The target is a bacterial DUF2249 domain-containing protein.

Target sequence: MKTRTPSTQGHSCCGGSTETVPAGDSNTSGFLKQGILDVRALPPARRHSLIFETFKGLNQGESYVLVNDHDPKPLYYQFSAEYAGLFTWAYEEQGPEVWRVRIGKAKSEKTAQS

Starting minibinder sequence: SLEEYREEIKDFEKYIEYEPDAVTIISLFRSLVKLARPYPGRRRILRELYERIKDRVPEEAREVLRRLAQ

Computed backbone of the complex, before any changes:
């Protein structure tokens, strides 16, 4: 029972399937707040890199919500090209003015790409 | 499928009307190149895409896109 206790297990919960959890504070530029990355106020030149940096900083099973002012569908294609089977993508709001997409880091499951 | 790939191209062409950033456009175009690998006519498709968009993308992106489309 020793100090192995401060180790990593924890909640040993029953499994949800491809469930992700909202990411906490991120190691990205600090724009991720409570699992939400709102890029509408950012310069366009910063949006794309921040979206992918945020994804790369996720632990497996974590997700964030991208908030955009237009359909980010081409990013889905790029995720499919670069992270096939390793990401999840779910629209939570589809415009016309606000677009919300939950982007998650999956565990090697083929959930979004075949 | 080629039908799905053509839809991806259409979505990209619409998106660049909103995207002023050259690096982003190049990155997205690179992903289209990667996704085109299964299709025997991919070079023609990508070159035709480049010719359609070259005057609508930031000047900084044009040479890189041209090379990617070869």
């Amino acid at each position: 029972m020793k100090t192995r206790t401060p180790s990593t297990q924890g909640h040993s919960c029953c499994g949800g399937s491809t469930e992700t959890v909202p990411a906490g504070d991120s190691n990205t530029s600090g724009f991720l707040k409570q699992g939400i990355l709102d890029v509408r106020a950012l310069p366009p030149a910063r949006r794309h890199s921040l979206i992918f940096e945020t994804f790369k900083g996720l632990n497996q099973g974590e997700s964030y919500v991208l908030v955009n002012d237009h359909d980010p569908k081409p990013l889905y294609y790029q995720f499919s090209a670069e992270y096939a089977g390793l990401f999840t993508w779910a629209y939570e709001e589809q415009g016309p003015e606000v677009w919300r997409v939950r982007i998650g880091k999956a565990k090697s499951e083929k959930t979004a790409q075949s | 499928s080629l039908e799905e790939y053509r839809e991806e191209i259409k979505d990209f062409e619409k998106y660049i009307e909103y995207e002023p950033d050259a690096v982003t456009i190049i990155s997205l175009f690179r992903s289209l190149v990667k996704l085109a690998r299964p299709y025997p006519g991919r070079r023609r498709i990508l070159r035709e895409l480049y010719e359609r968009i070259k005057d609508r993308v930031p000047e900084e992106a044009r040479e890189v896109l041209r090379r990617l489309a070869q």

All structures and binding effects here are computed predictions, and experiments might show something different.

The first round mutates the binder's first helix with Y15→Q, which is predicted to be very harmful. The tyrosine lies against target H70 and P74, whereas the glutamine variant cannot be placed on the target with confidence. A flexible, polar amide may be a poor partner for these two rings. The starting design remains the current lead.

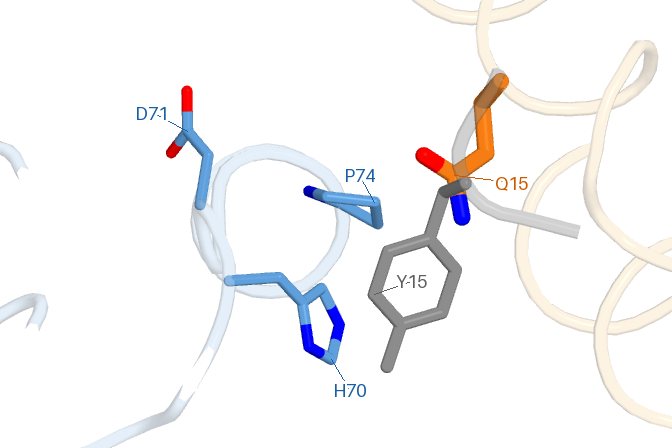
Binder Y15→Q beside target H70, D71 and P74, with the old side chain in gray, the new one in orange and target residues in blue. Only one of the repeated predictions is pictured each time, with dashes for its possible hydrogen bonds; some don't hold up in repeat predictions, and the text doesn't count them.

Round 2 tries Y18→S, one turn along the same helix, and the variant is predicted to bind far more weakly. Binder Y18 rests on target H70, and with serine no reliable binding mode emerges. Serine keeps a hydroxyl but is probably too short to cover the histidine.

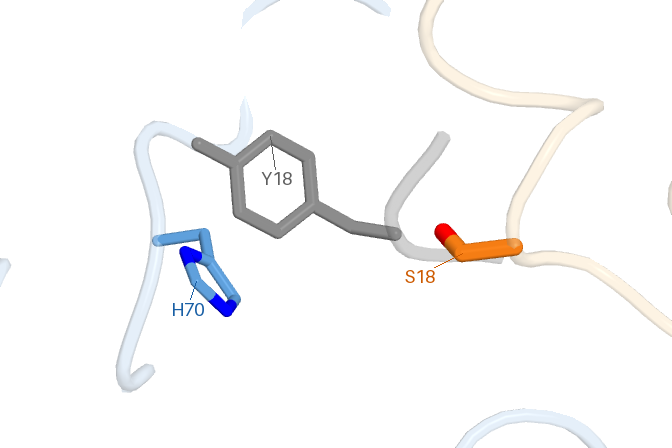
Binder Y18→S, shown with target H70.

Round 3 pairs F12→A in helix 1 with L28→I in helix 2, a combination expected to reduce affinity. Binder F12 only grazes target P74, while A12 touches target Y77 and makes a backbone hydrogen bond to it. Position 28 keeps target P74 but trades Q78 for Y77. The binder shifts, gaining further contacts with target Y76 and Y77, but its Y15 and Y18 leave target H70 and its D11 stops packing against Y77. The gains apparently fail to cover the losses, though neither mutation can be blamed alone.

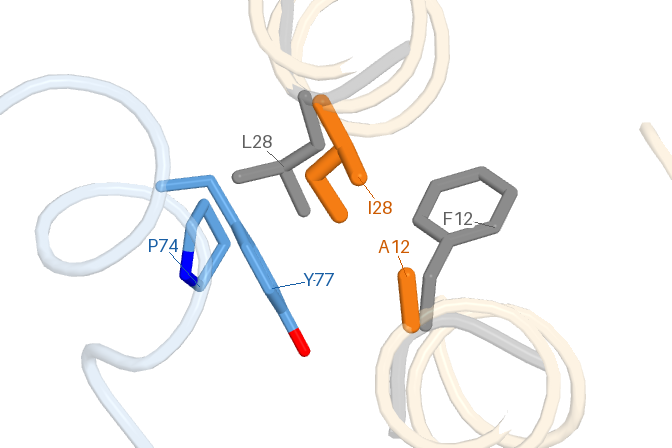
Binder L28→I and F12→A near target P74 and Y77, with the old binder laid onto the new pose.

In round 4, S27→Q in helix 2 is predicted to be severely damaging. The serine forms a hydrogen bond with target Q78. Glutamine could also do so in principle, yet the variant has no dependable modelled pose, suggesting that the longer side chain does not fit here.

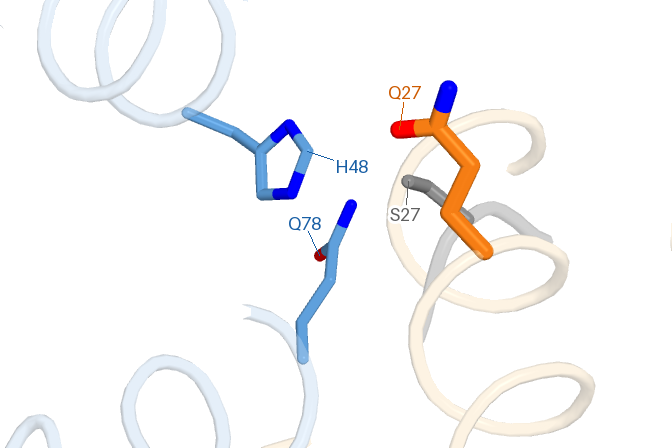
Binder S27→Q with target H48 and Q78.

Round 5 brings E7→Q and E8→Y into helix 1, and together they are predicted to be harmful. Position 7 loses its faint contact with target Y77. Binder Y8 touches Y77, as E8 does, and also reaches target Y76, while binder L32 picks up Y77. However, binder D11 loses both its hydrogen bond and its packing with that tyrosine. The bulky new ring may disturb this pairing, although its effect is not isolated.

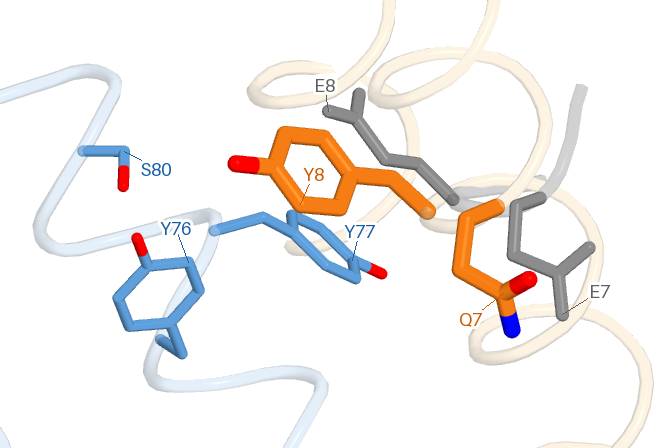
Binder E8→Y and E7→Q alongside target Y76, Y77 and S80.

Round 6 combines Y5→F in helix 1 with S31→A in helix 2, and this design is predicted to bind more tightly. Position 5 has no lasting target contact in either form, and A31 sits against target Q78 just as the serine does. Elsewhere, binder L35 gains target S80, and binder S27 loses its hydrogen bond to Q78. Alanine favors helices more than serine does, which might help, but the credit cannot be divided between the mutations. Both are carried into the current lead.

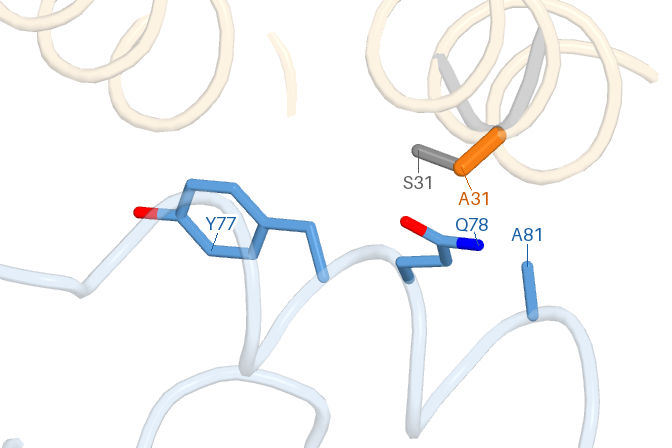
Binder S31→A near target Y77, Q78 and A81, with the old binder superimposed on the new pose.

I16→L, in helix 1, is the mutation of round 7, and it is expected to enhance affinity greatly. Neither side chain makes steady contact with the target, and the only change at the interface is that binder P20 parts from target P44. The contacts do not explain the gain; better packing within the binder is one possibility. L16 joins F5 and A31 in the current lead.

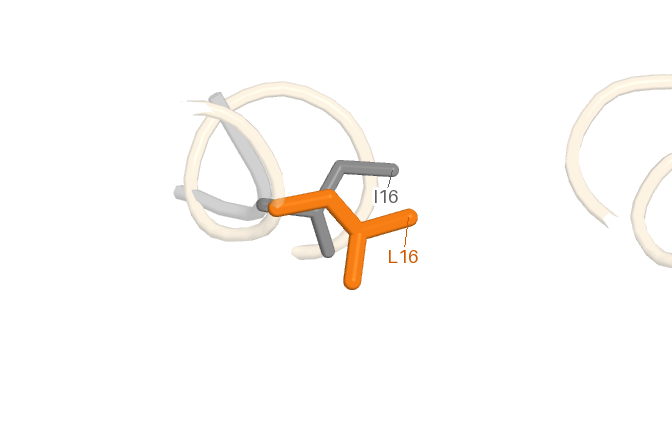
Binder I16→L, with no target residue near enough to be drawn.

Round 8 tests D11→Q in helix 1, with a strongly harmful predicted effect. The aspartate both packs against target Y77 and hydrogen bonds to it, while the glutamine variant finds no convincing placement. Glutamine removes the negative charge and lengthens the side chain, and either change could upset that arrangement.

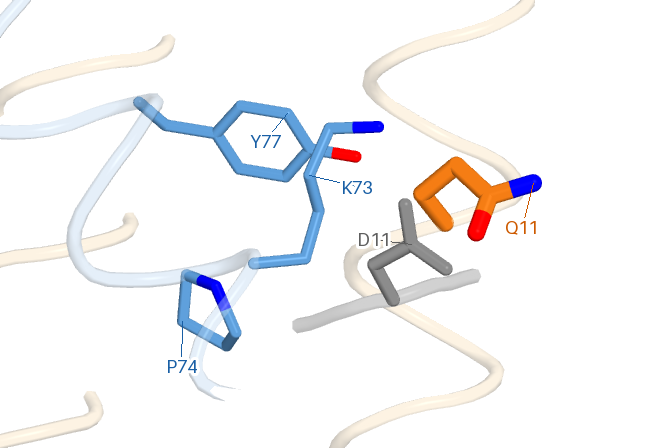
Binder D11→Q with target K73, P74 and Y77.

In round 9, D11→I and L28→Q together are expected to reduce affinity sharply. In the current lead, binder D11 engages target Y77, and binder L28 now lies against target P74 and L75. The double mutant yields no trustworthy complex. Isoleucine cannot form a side-chain hydrogen bond, and glutamine brings a polar group to a nonpolar patch, so either could be responsible.

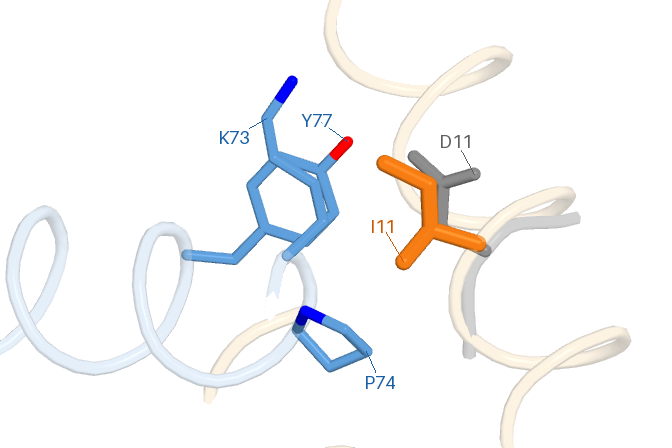
Binder D11→I near target K73, P74 and Y77, with the variant laid onto the earlier design's pose.

Round 10 makes the mutation D11→E, and the result is predicted to bind much more weakly. The aspartate's hydrogen bond and packing with target Y77 again give way to an uncertain pose. Because glutamate keeps the charge and adds just one methylene group, charge alone seems insufficient. The short reach of aspartate probably matters.

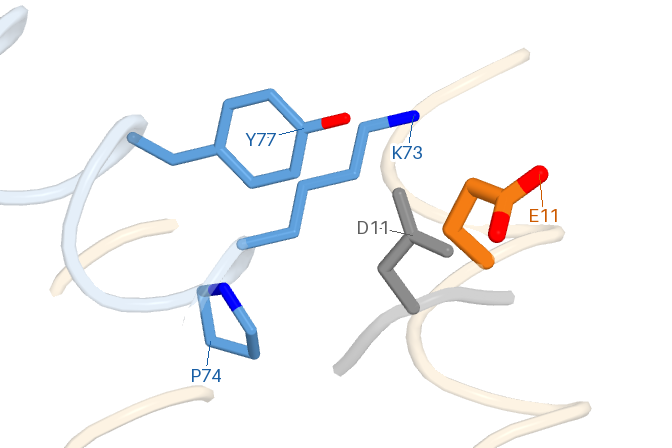
Binder D11→E beside target K73, P74 and Y77.

Round 11 joins Y18→T with E19→D in the adjoining loop, a pair predicted to be highly damaging. Beforehand, binder Y18 covers target H70 and binder E19 just brushes target P44; afterward, the binder cannot be positioned reliably. The result echoes Y18→S and is consistent with a need for a large ring at position 18, though the loop mutation may contribute.

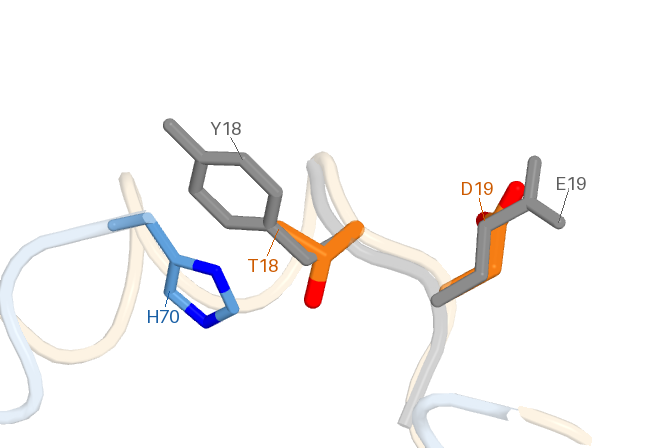
Binder Y18→T and E19→D near target H70, with the variant superimposed on the earlier design's pose.

In round 12, E8→M in helix 1 is predicted to be helpful. Methionine lies against target Y77 as glutamate does, and no contacts change elsewhere. A flexible, uncharged side chain containing sulfur plausibly suits the aromatic ring better than a carboxylate. Unlike the variant with Y8, this one also preserves the hydrogen bond from binder D11. The current lead takes on M8.

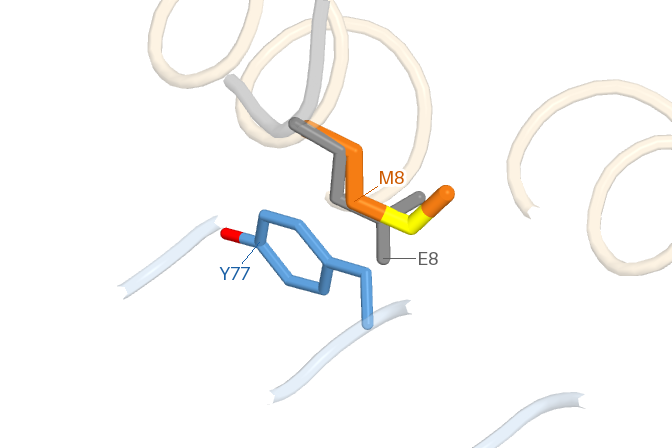
Binder E8→M, shown with target Y77.

Round 13 introduces Y18→F and L28→K, and much weaker binding is predicted. Binder F18 still meets target H70, while K28 keeps target P74 but exchanges L75 for Q78. Binder Y15 and P20 gain target D71 and P44, respectively, and binder D11 loses a contact with target K73. Placing a charge on the nonpolar patch is a likely cost, but the missing hydroxyl at position 18 cannot be ruled out.

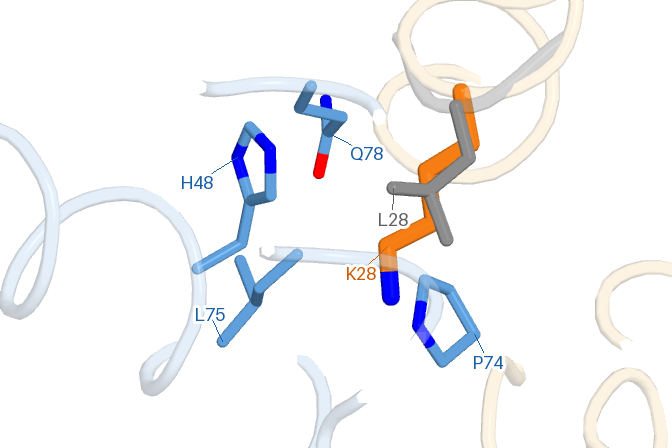
Binder L28→K among target H48, P74, L75 and Q78.

F12→W and Y15→F, both in helix 1, make up round 14 and are expected to reduce affinity. Position 12 loses its marginal contact with target P74, while F15 retains the tyrosine's contacts with target H70 and P74. So little changes that the contacts offer no clear explanation, and this round alone cannot separate the two mutations.

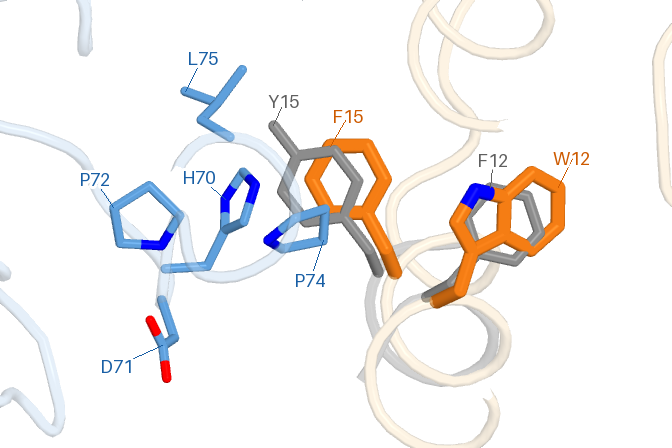
Binder Y15→F and F12→W with target H70, D71, P72, P74 and L75.

Round 15 tries L28→F, which is predicted to be very damaging. Leucine fits against target P74 and L75, but with phenylalanine there is no well-defined complex. Both residues are hydrophobic, so the site appears to select for size and shape as well, and a rigid ring may be too bulky.

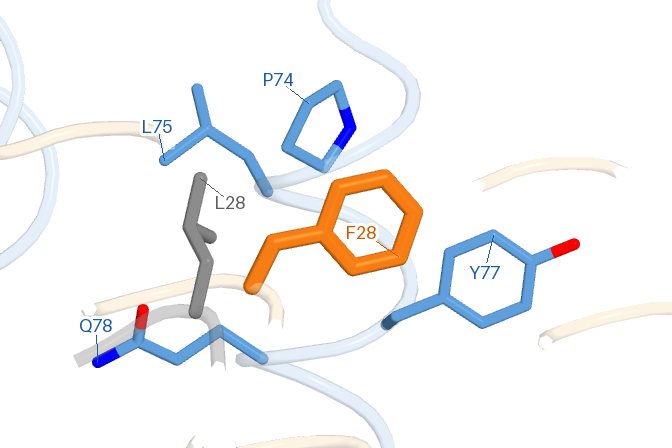
Binder L28→F near target P74, L75, Y77 and Q78.

With L28→T in round 16, affinity is expected to fall steeply. Threonine touches target Q78 and hydrogen bonds to it, but gives up the leucine's contacts with target P74 and L75. It is probably too short and polar to fill the same space. A new hydrogen bond need not repay lost nonpolar packing, partly because polar groups must shed water to form it.

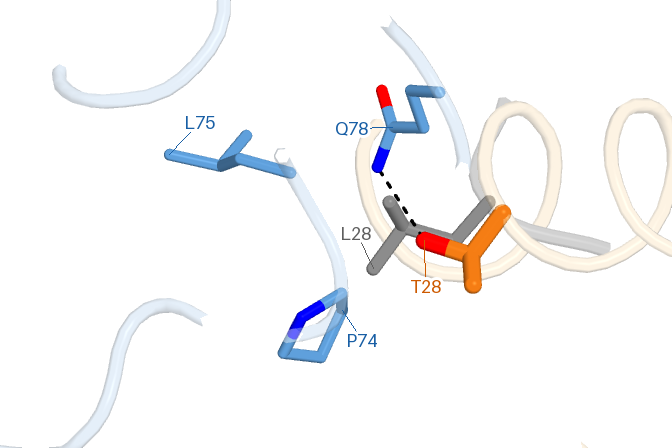
Binder L28→T beside target P74, L75 and Q78.

Round 17 takes Y15→F by itself, and the mutation is predicted to be harmful. The ring still contacts target H70 and P74, so the tyrosine hydroxyl seems to add something that these contacts do not reveal. This mutation could therefore account for some or all of the predicted loss in round 14.

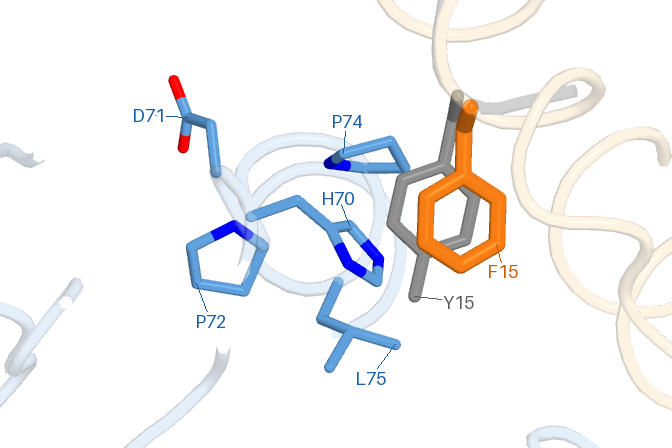
Binder Y15→F with target H70, D71, P72, P74 and L75.

In round 18, Y15→A gives a design predicted to bind more weakly. Alanine keeps target P74 but no longer reaches H70, which may explain the cost. The setback is milder than with glutamine, hinting that a misplaced polar group is worse here than a small nonpolar one, although the two were tried on different leads.

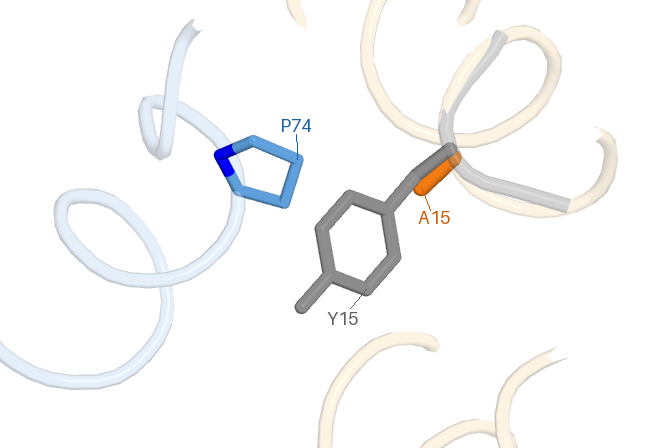
Binder Y15→A near target P74, with the old binder laid onto the new pose.

The best design overall is the lead from round 12, carrying Y5→F, E8→M, I16→L and S31→A. It is predicted to bind far more tightly than the starting design, and its interface is modelled with confidence.

Final sequence: SLEEFREMIKDFEKYLEYEPDAVTIISLFRALVKLARPYPGRRRILRELYERIKDRVPEEAREVLRRLAQ

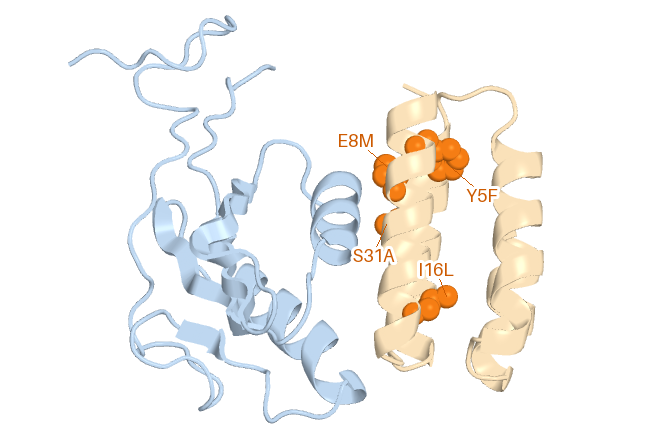
The whole final complex, with the target in pale blue, the binder in pale orange and the side chains that differ from the start as orange spheres.

For this target, the predictions favor a binder whose first two helices cover the stretch from target H70 to A81. On helix 1, they prefer methionine to glutamate at position 8, against target Y77, and aspartate at position 11 to hydrogen bond with the same tyrosine. Tyrosine is the best residue tried at both 15 and 18, where the rings meet target H70 and, from position 15, P74.

On helix 2, the predictions favor leucine at position 28, a medium-sized nonpolar side chain for target P74 and L75. Small residues suit the neighboring positions: serine at 27 and alanine at 31, the latter tested only together with F5. Binder L35 covers target Y77, S80 and A81, binder K34 hydrogen bonds to the backbone of A81, and binder D21 and T24 touch target A45 and H48, respectively, though none of these four was varied. Leucine is also strongly favored over isoleucine at binder position 16, so residues without a target contact deserve attention too.

The predictions argue against lengthening binder D11 or S27, shrinking Y15 or Y18, removing the hydroxyl of Y15, and putting an aromatic or polar residue at 28. They also disfavor designs that gain new contacts while giving up the existing ones with target H70, with P74 and L75, or between binder D11 and target Y77.